# Side-chain replacements in an antibody Fv against a Comamonas ArsR family regulator

A surface that mixes charged and hydrophobic groups asks a binder to cover the nonpolar ones without stranding any charge away from water or a partner. The site on this ArsR family transcriptional regulator from Comamonas posed that problem, with a helix running from basic residues into aromatic and aliphatic ones, flanked by a loop and the C-terminus.

Target sequence: MTDTEATRKNAKHLLYLMVNEELLRTGDGLDAESLGKVLERHGVGADAQQPTLDYACEQGWLRQGEGGELQITEAGFALD

Starting Fv: VH: EVQLVESGAEVKKPGSSVKVSCKASGYTFDDWPIHWVRQAPGQGLEWMGGIYPGTGYAYYAQKFQGRVTITADESTSTAYMELSSLRSEDTAVYYCAREIRIKENGLAVWGQGTTVTVSS VL: QSALTQPASVSGSLGQSVTISCTGTSSDGGELVYVSWYQQHPGKAPNLMIYEDKLQSGVSNRFSGSKSGNTASLTISGLQAEDEADYYCSSNGRNSILVFGGGTKLTVL

Here is the predicted structure of the unmutated complex.
Amino acid sequence: MTDTEATRKNAKHLLYLMVNEELLRTGDGLDAESLGKVLERHGVGADAQQPTLDYACEQGWLRQGEGGELQITEAGFALD
Amino acid sequence: EVQLVESGAEVKKPGSSVKVSCKASGYTFDDWPIHWVRQAPGQGLEWMGGIYPGTGYAYYAQKFQGRVTITADESTSTAYMELSSLRSEDTAVYYCAREIRIKENGLAVWGQGTTVTVSS
Amino acid sequence: QSALTQPASVSGSLGQSVTISCTGTSSDGGELVYVSWYQQHPGKAPNLMIYEDKLQSGVSNRFSGSKSGNTASLTISGLQAEDEADYYCSSNGRNSILVFGGGTKLTVL
Repeated sequence: MTDTEATRKNAKHLLYLMVNEELLRTGDGLDAESLGKVLERHGVGADAQQPTLDYACEQGWLRQGEGGELQITEAGFALD
Repeated sequence: EVQLVESGAEVKKPGSSVKVSCKASGYTFDDWPIHWVRQAPGQGLEWMGGIYPGTGYAYYAQKFQGRVTITADESTSTAYMELSSLRSEDTAVYYCAREIRIKENGLAVWGQGTTVTVSS
Repeated sequence: QSALTQPASVSGSLGQSVTISCTGTSSDGGELVYVSWYQQHPGKAPNLMIYEDKLQSGVSNRFSGSKSGNTASLTISGLQAEDEADYYCSSNGRNSILVFGGGTKLTVL
């Protein structure tokens, strides 16, 4: 599995976790530290965490909110 | 057409293990969680756990933690559930099922069910 | 016991409406999130009927779902003999991604 492919899979998995484990909806978010803890609990090591968040933002699934949190976009919530 | 096809019925003795397979077709296996739900005779539905195949990360109901192992093989689009240290109360139909969407947890597609009978 | 409470049985006459409730319990945080409803006839796999407030493809609009506070409801209008089945709700749980209610046997009189 390539680093880019692994990062994509981690980002999709993160969106699943935000919606289904953290029970978040469009417009809801968590700060990067909290998202890092979610990723860590699910086997995404420290070196892969920021690339995963960056990828999700780059895809338009998350966006930075005014409070510095990363918020689920409509596209992220409707993913797949 | 999205389909989940499970392995055949099993008869097991107490103390042994069973491994049920669930072969998926008709969609991108890596991106969709597969769940395992069992139903003992005359009883309700009981969630056992699931897996996100893209990362290989498995989730377990607390009741089954330590006895169940859920895996996925991306190359064959197949999920597996293995239950160890079987007891008579593990006699049940074991279903695999897939969510309708990542975000909504509706289990839209079900396997046909695998009957596991545990008897001495 | 189940984190979601459903009545064990409900009955209704042909052509009438029935409602089956599903209530979260304090043992799993109590709040209902992403509620779904399943119908199961004897010997068959469960069949998804409702997810949130949406009807699954191919399901009659005689079935509808709603949620108020910590209770979700499945309403079946215009009862028909084939509606006689077991019905399960599901929700996300705080300690579990997915939990099922204990099930409700619907008898059509």

All structures and binding outcomes described here were computed by a model rather than measured. Numbering is sequential along each chain and follows no antibody scheme. Binder residues carry the prefix VH or VL, and unprefixed residues belong to the target. Each mutant was compared with the parent, the best design at that point.

## 1. VH E104H

VH E104, in CDR-H3, had no stable contact with the target. Histidine was predicted to strengthen binding, and this mutant became the parent. The imidazole only grazed N20, while VL I97 gained contact with E21 and VH I102 eased off Y16. With so little direct contact, removal of the negative charge may have mattered more than the ring.

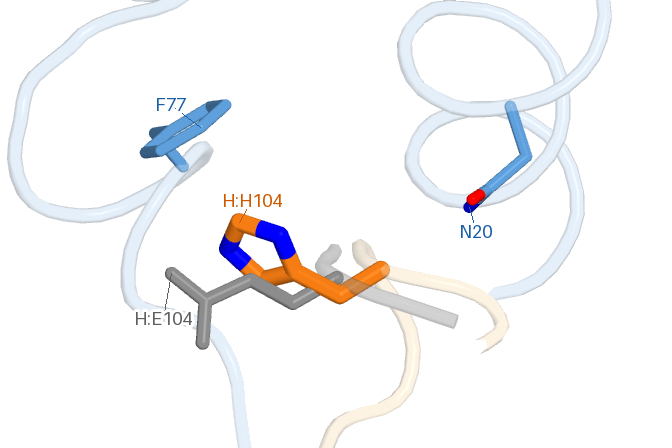
VH E104H near N20 and F77, with the old side chain in gray, the new one in orange and target residues in blue. Only one of the repeated predictions is pictured each time, with dashes for its possible hydrogen bonds; some don't hold up in repeat predictions, and the text doesn't count them.

## 2. VH D30N

In CDR-H1, VH D30 formed a salt bridge with K9 but also lay near the like-charged E5. The calculation disfavored asparagine. The amide still lay against K9, and several contacts shifted elsewhere. The ion pair was probably worth more than any relief from repulsion.

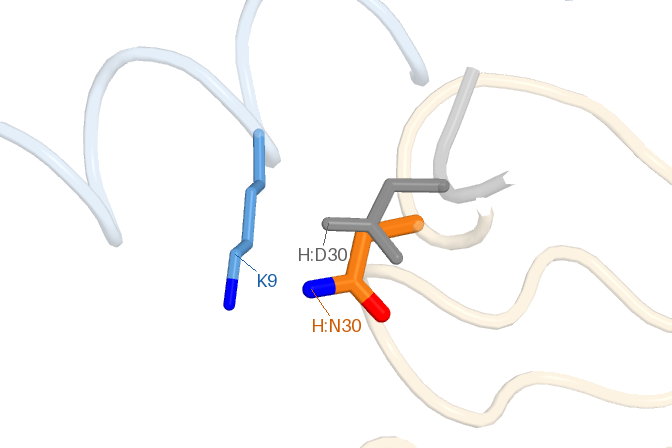
VH D30N beside K9.

## 3. VH I102V

VH I102, in CDR-H3, lightly touched Y16 and L79. Shortening it to valine left predicted binding about the same, and isoleucine was kept. Valine just reached A78, and the missing methyl group had apparently contributed little.

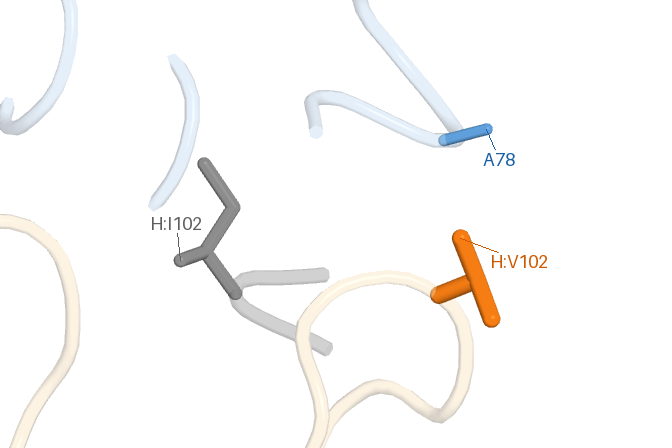
VH I102V near A78, with the old binder superimposed on the new pose.

## 4. VH K103V

The CDR-H3 lysine VH K103 rested against V19 and F77. The valine mutant was predicted to bind more tightly and was carried forward. Valine nestled among L15, Y16, V19, F77 and L79, and its backbone hydrogen-bonded to N20. Next door, VH I102 gained a main-chain hydrogen bond with L79. A compact, uncharged side chain probably let the loop settle into this hydrophobic pocket without burying an ammonium group.

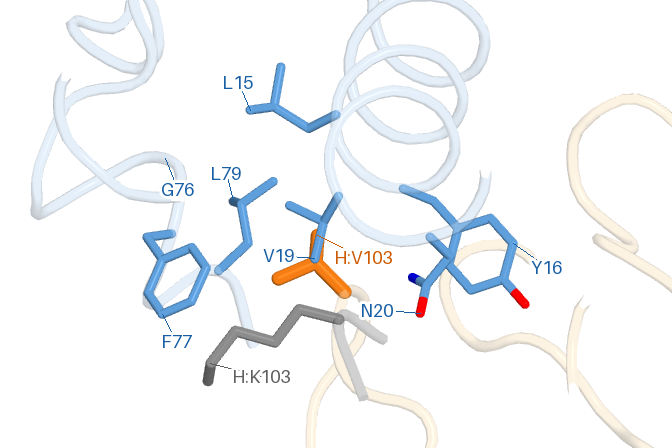
VH K103V among L15, Y16, V19, N20, F77 and L79.

## 5. VH V103W

Tryptophan next replaced VH V103, which contacted L15, Y16, V19, F77 and L79. The predicted effect was negative. The indole kept only the F77 contact, the backbone bond to N20 disappeared, and VH H104 lost the hold it had by then acquired on F77. The pocket seemed too small for so large a ring.

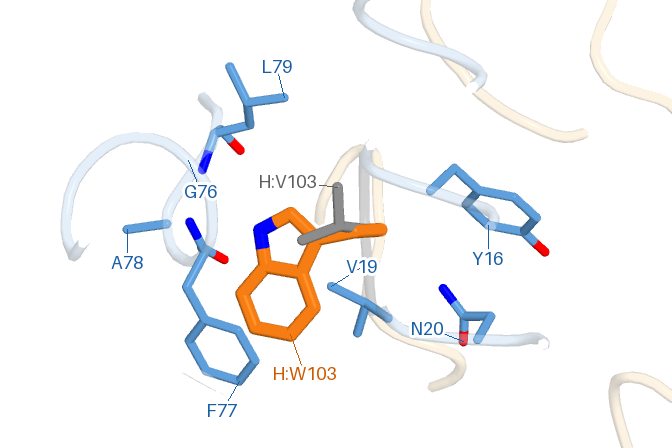
VH V103W with Y16, V19, N20, F77 and L79.

## 6. VH E99N

Near the start of CDR-H3, VH E99 was hydrogen-bonded to Y16. Asparagine was favored by the calculation and entered the parent. It merely brushed Y16, but VH N105 now leaned on that ring, VH R101 met A78, and VL Y34 bonded to the V19 backbone. Removing a carboxylate that is costly to desolvate, together with closer packing nearby, may have outweighed the lost hydrogen bond.

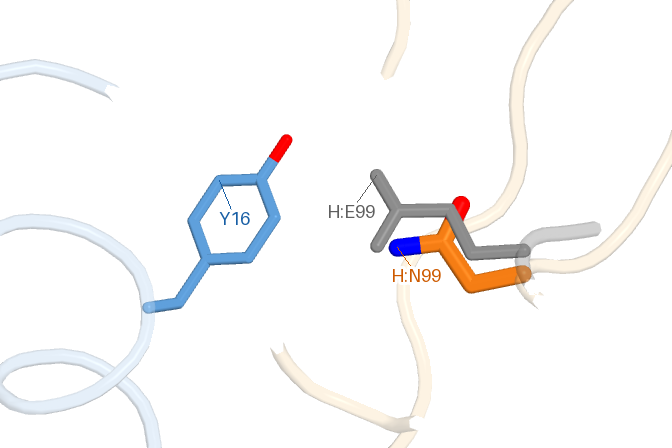
VH E99N beside Y16.

## 7. VH Y59W

VH Y59, in CDR-H2, hydrogen-bonded to H13 and lay against Y16 and L17. Tryptophan was predicted to bind about equally well and was not adopted. It retained only the Y16 contact, although a new main-chain bond between VL S96 and N20 may have compensated.

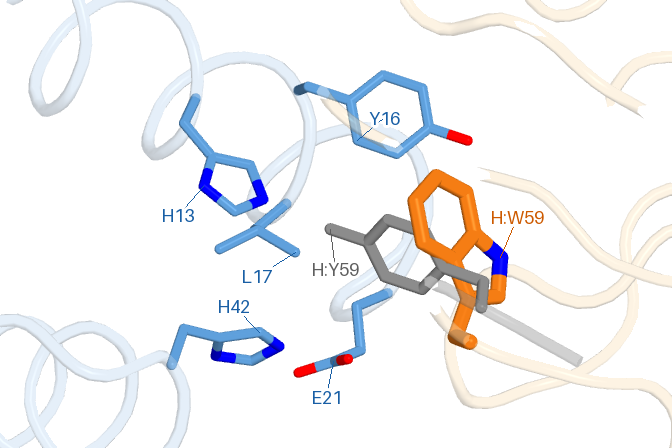
VH Y59W with H13, Y16, L17, E21 and H42.

## 8. VH H104Q

VH H104 rested on F77 and hydrogen-bonded to its backbone. With glutamine the predicted effect was neutral, so histidine stayed. The amide reproduced both interactions, suggesting that neither required a ring, though VH V103 lost contact with L79.

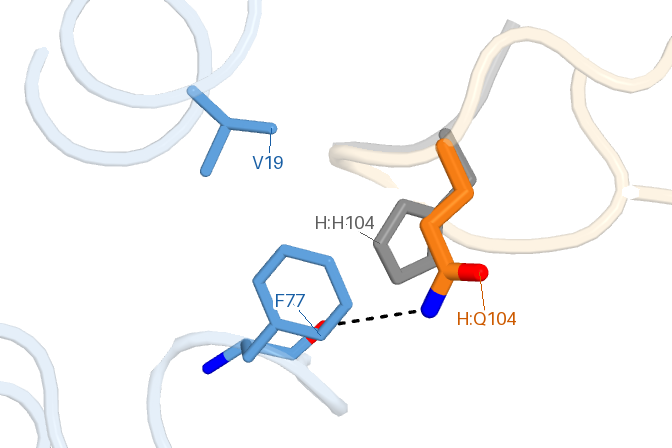
VH H104Q near V19 and F77.

## 9. VL Q56P

VL Q56, in CDR-L2, made no lasting contact with the target. The calculation was indifferent to proline, and the parent stood. Proline also lay clear of the target, which probably explained the tolerance, and only the contact between VH R101 and A78 was lost.

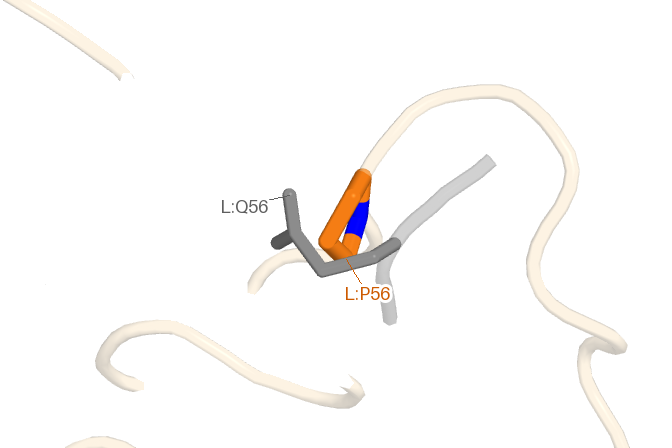
VL Q56P, with no target residue close enough to be drawn.

## 10. VH Y59K

Lysine replaced VH Y59, the tyrosine contacting H13, Y16 and L17. Predicted binding hardly changed, and tyrosine was retained. Lysine formed a salt bridge with E21 instead, and VL S96 engaged the same glutamate. One set of interactions appeared to substitute for the other.

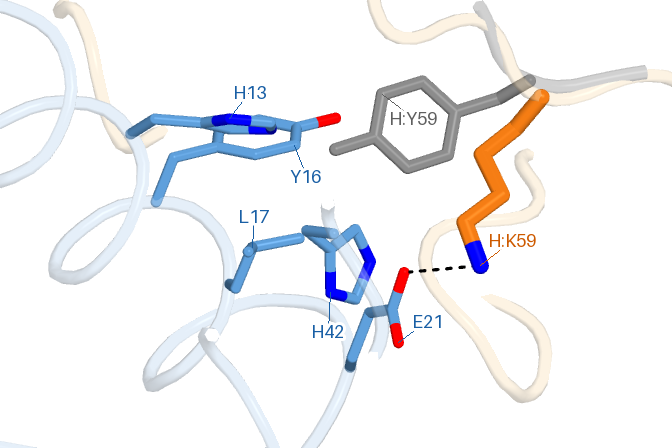
VH Y59K with H13, Y16, L17, E21 and H42.

## 11. VL Y34T

In CDR-L1, VL Y34 hydrogen-bonded to the backbone of V19 and L24 and lay against V19 and R25. Threonine was neither favored nor disfavored by the calculation and was not carried forward. It kept only a glancing contact with R25. The contacts did not explain why these losses cost so little.

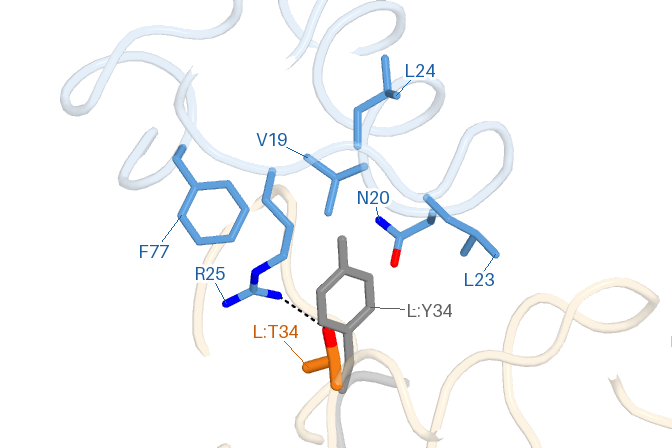
VL Y34T near V19, L23, L24 and R25.

## 12. VH H104I

Isoleucine took the place of VH H104, which met F77 through packing and a hydrogen bond. The mutant was predicted to bind much like the parent, which was kept. Isoleucine only skimmed F77 and its side chain could not hydrogen-bond, implying that the bond added little.

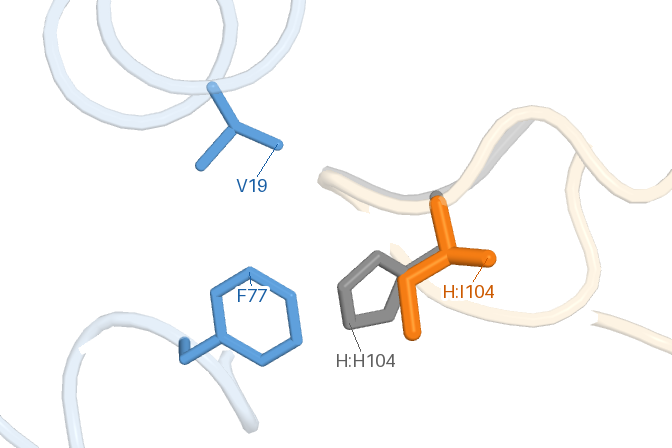
VH H104I near V19 and F77.

## 13. VH T55K

VH T55, in CDR-H2, sat against H13 and hydrogen-bonded to it. Lysine was predicted to weaken binding. It still touched H13 and also reached K9, but its hydrogen bond went to N10. Placing a positive charge beside K9 while giving up the H13 bond was the likely cost.

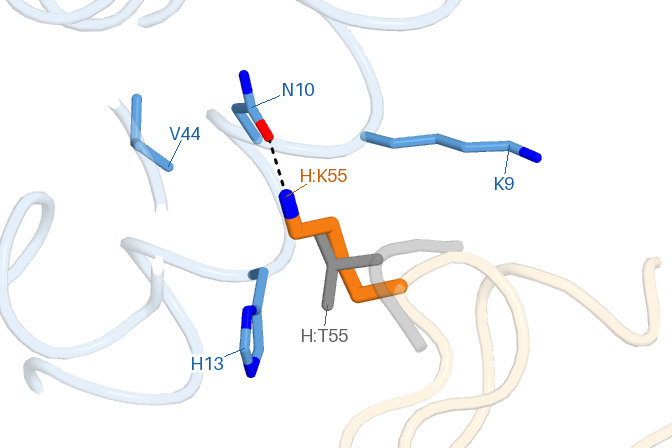
VH T55K with K9, N10, H13 and V44.

## 14. VH H104L

VH H104, in contact with F77 and its backbone, was changed to leucine. The calculation showed no clear preference, leaving the parent in place. Leucine lay against F77 without the hydrogen bond, and some neighboring contacts with L79 and V19 lapsed. The position seemed to accept varied uncharged side chains.

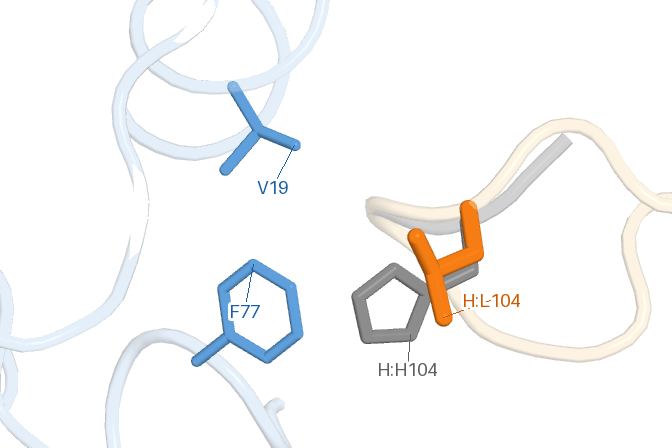
VH H104L near V19 and F77.

## 15. VH Y59Q

Glutamine was substituted for VH Y59, removing the ring that contacted H13, Y16 and L17. The predicted effect was negligible, and the replacement was set aside. Glutamine hydrogen-bonded to E21. As with tryptophan and lysine, the result suggested that the tyrosine's bond to H13 was dispensable.

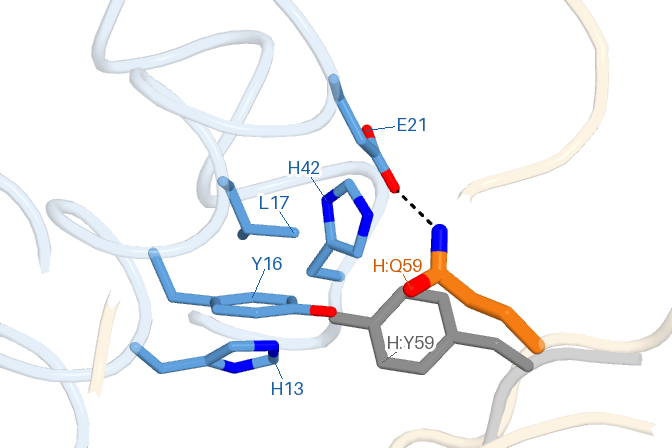
VH Y59Q with H13, Y16, L17, E21 and H42.

## 16. VH R101G

VH R101, in CDR-H3, leaned on A78. The glycine mutant was predicted to bind neither better nor worse, and arginine remained. Glycine made no stable contact, and some nearby interactions with F77, L79 and D80 were lost as VL Y34 gained L23. These changes offered no clear explanation for the tolerance.

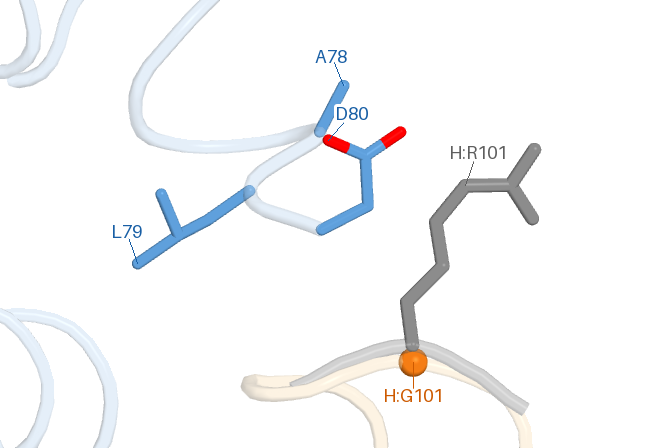
VH R101G beside A78, L79 and D80.

## 17. VH G54L

VH G54, in CDR-H2, lay just within reach of K9. The leucine mutant was predicted to bind far more weakly. Leucine pressed against K9 and its backbone hydrogen-bonded to that residue, but K9 lost its salt bridge with VH E74 and its packing with VH D30. The added bulk probably displaced the lysine from its acidic surroundings, and the loop may also have needed glycine's backbone freedom.

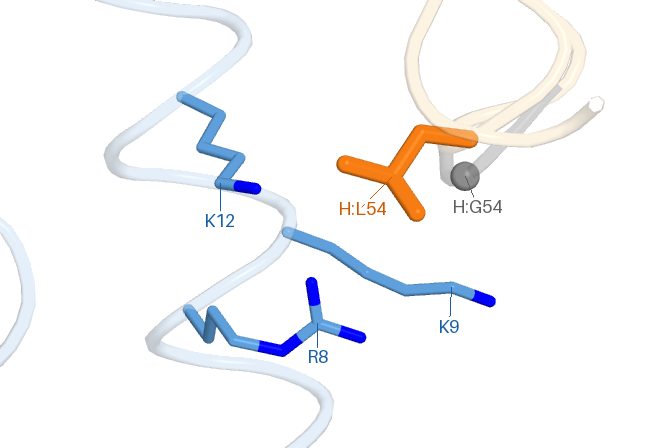
VH G54L with R8, K9 and K12.

## 18. VL I97P

In CDR-L3, VL I97 made only marginal contact with Y16, N20 and E21. Proline left predicted binding essentially unchanged and was not kept. It grazed Y16, while VH R101 gained a salt bridge with D80. Neither side chain appeared to bear much of the interface.

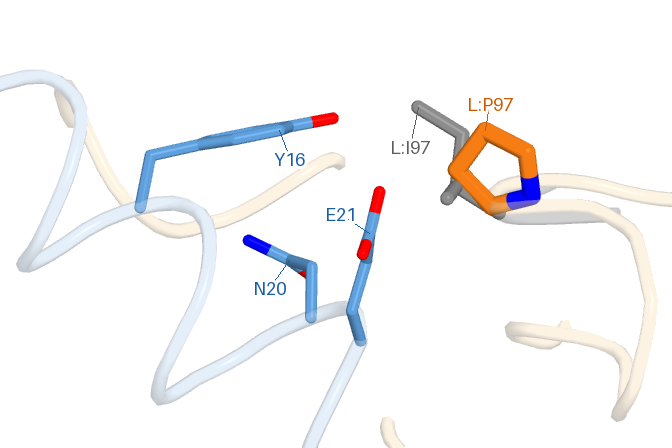
VL I97P near Y16, N20 and E21.

## The best design and the preferences of the site

Mutant 6 was the best design overall, combining VH E104H, VH K103V and VH E99N. It was predicted to bind far better than the starting Fv, and its interface was modelled with confidence.

Final Fv: VH: EVQLVESGAEVKKPGSSVKVSCKASGYTFDDWPIHWVRQAPGQGLEWMGGIYPGTGYAYYAQKFQGRVTITADESTSTAYMELSSLRSEDTAVYYCARNIRIVHNGLAVWGQGTTVTVSS VL: QSALTQPASVSGSLGQSVTISCTGTSSDGGELVYVSWYQQHPGKAPNLMIYEDKLQSGVSNRFSGSKSGNTASLTISGLQAEDEADYYCSSNGRNSILVFGGGTKLTVL

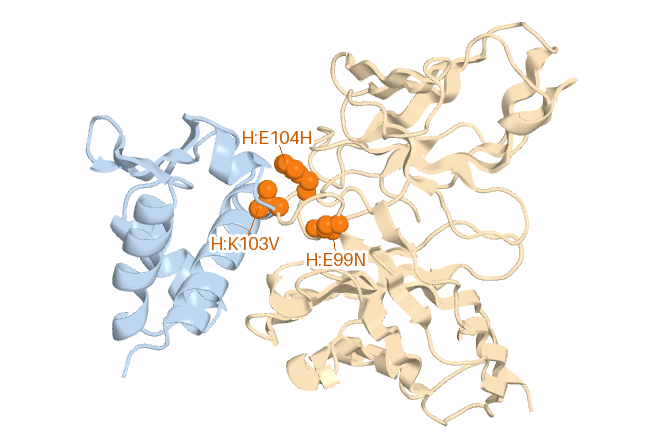
The final complex, with the target in pale blue, the binder in pale orange and side chains that differ from the start as orange spheres.

The predictions favored a compact hydrophobic side chain at VH 103, seated among L15, Y16, V19, F77 and L79, with the loop backbone bonded to N20 and L79. Nearby, they preferred uncharged residues to glutamate at VH 99 and VH 104. Acidic residues suited the basic end of the helix, where VH D30 and the framework residue VH E74 paired with K9, and VH D31 with R8 and K12, although only VH D30 was tested directly. In CDR-H2, the calculation favored keeping glycine at VH 54 and the small, hydrogen-bonding threonine at VH 55.

VH 59, VH 101, VH 102, VL 34, VL 56 and VL 97 each tolerated the replacements tried, so a visible contact was not always a necessary one. The predictions argued against lysine or a bulky ring in the hydrophobic pocket, against removing an acid or adding a positive charge beside K9, and most strongly against added bulk at VH 54.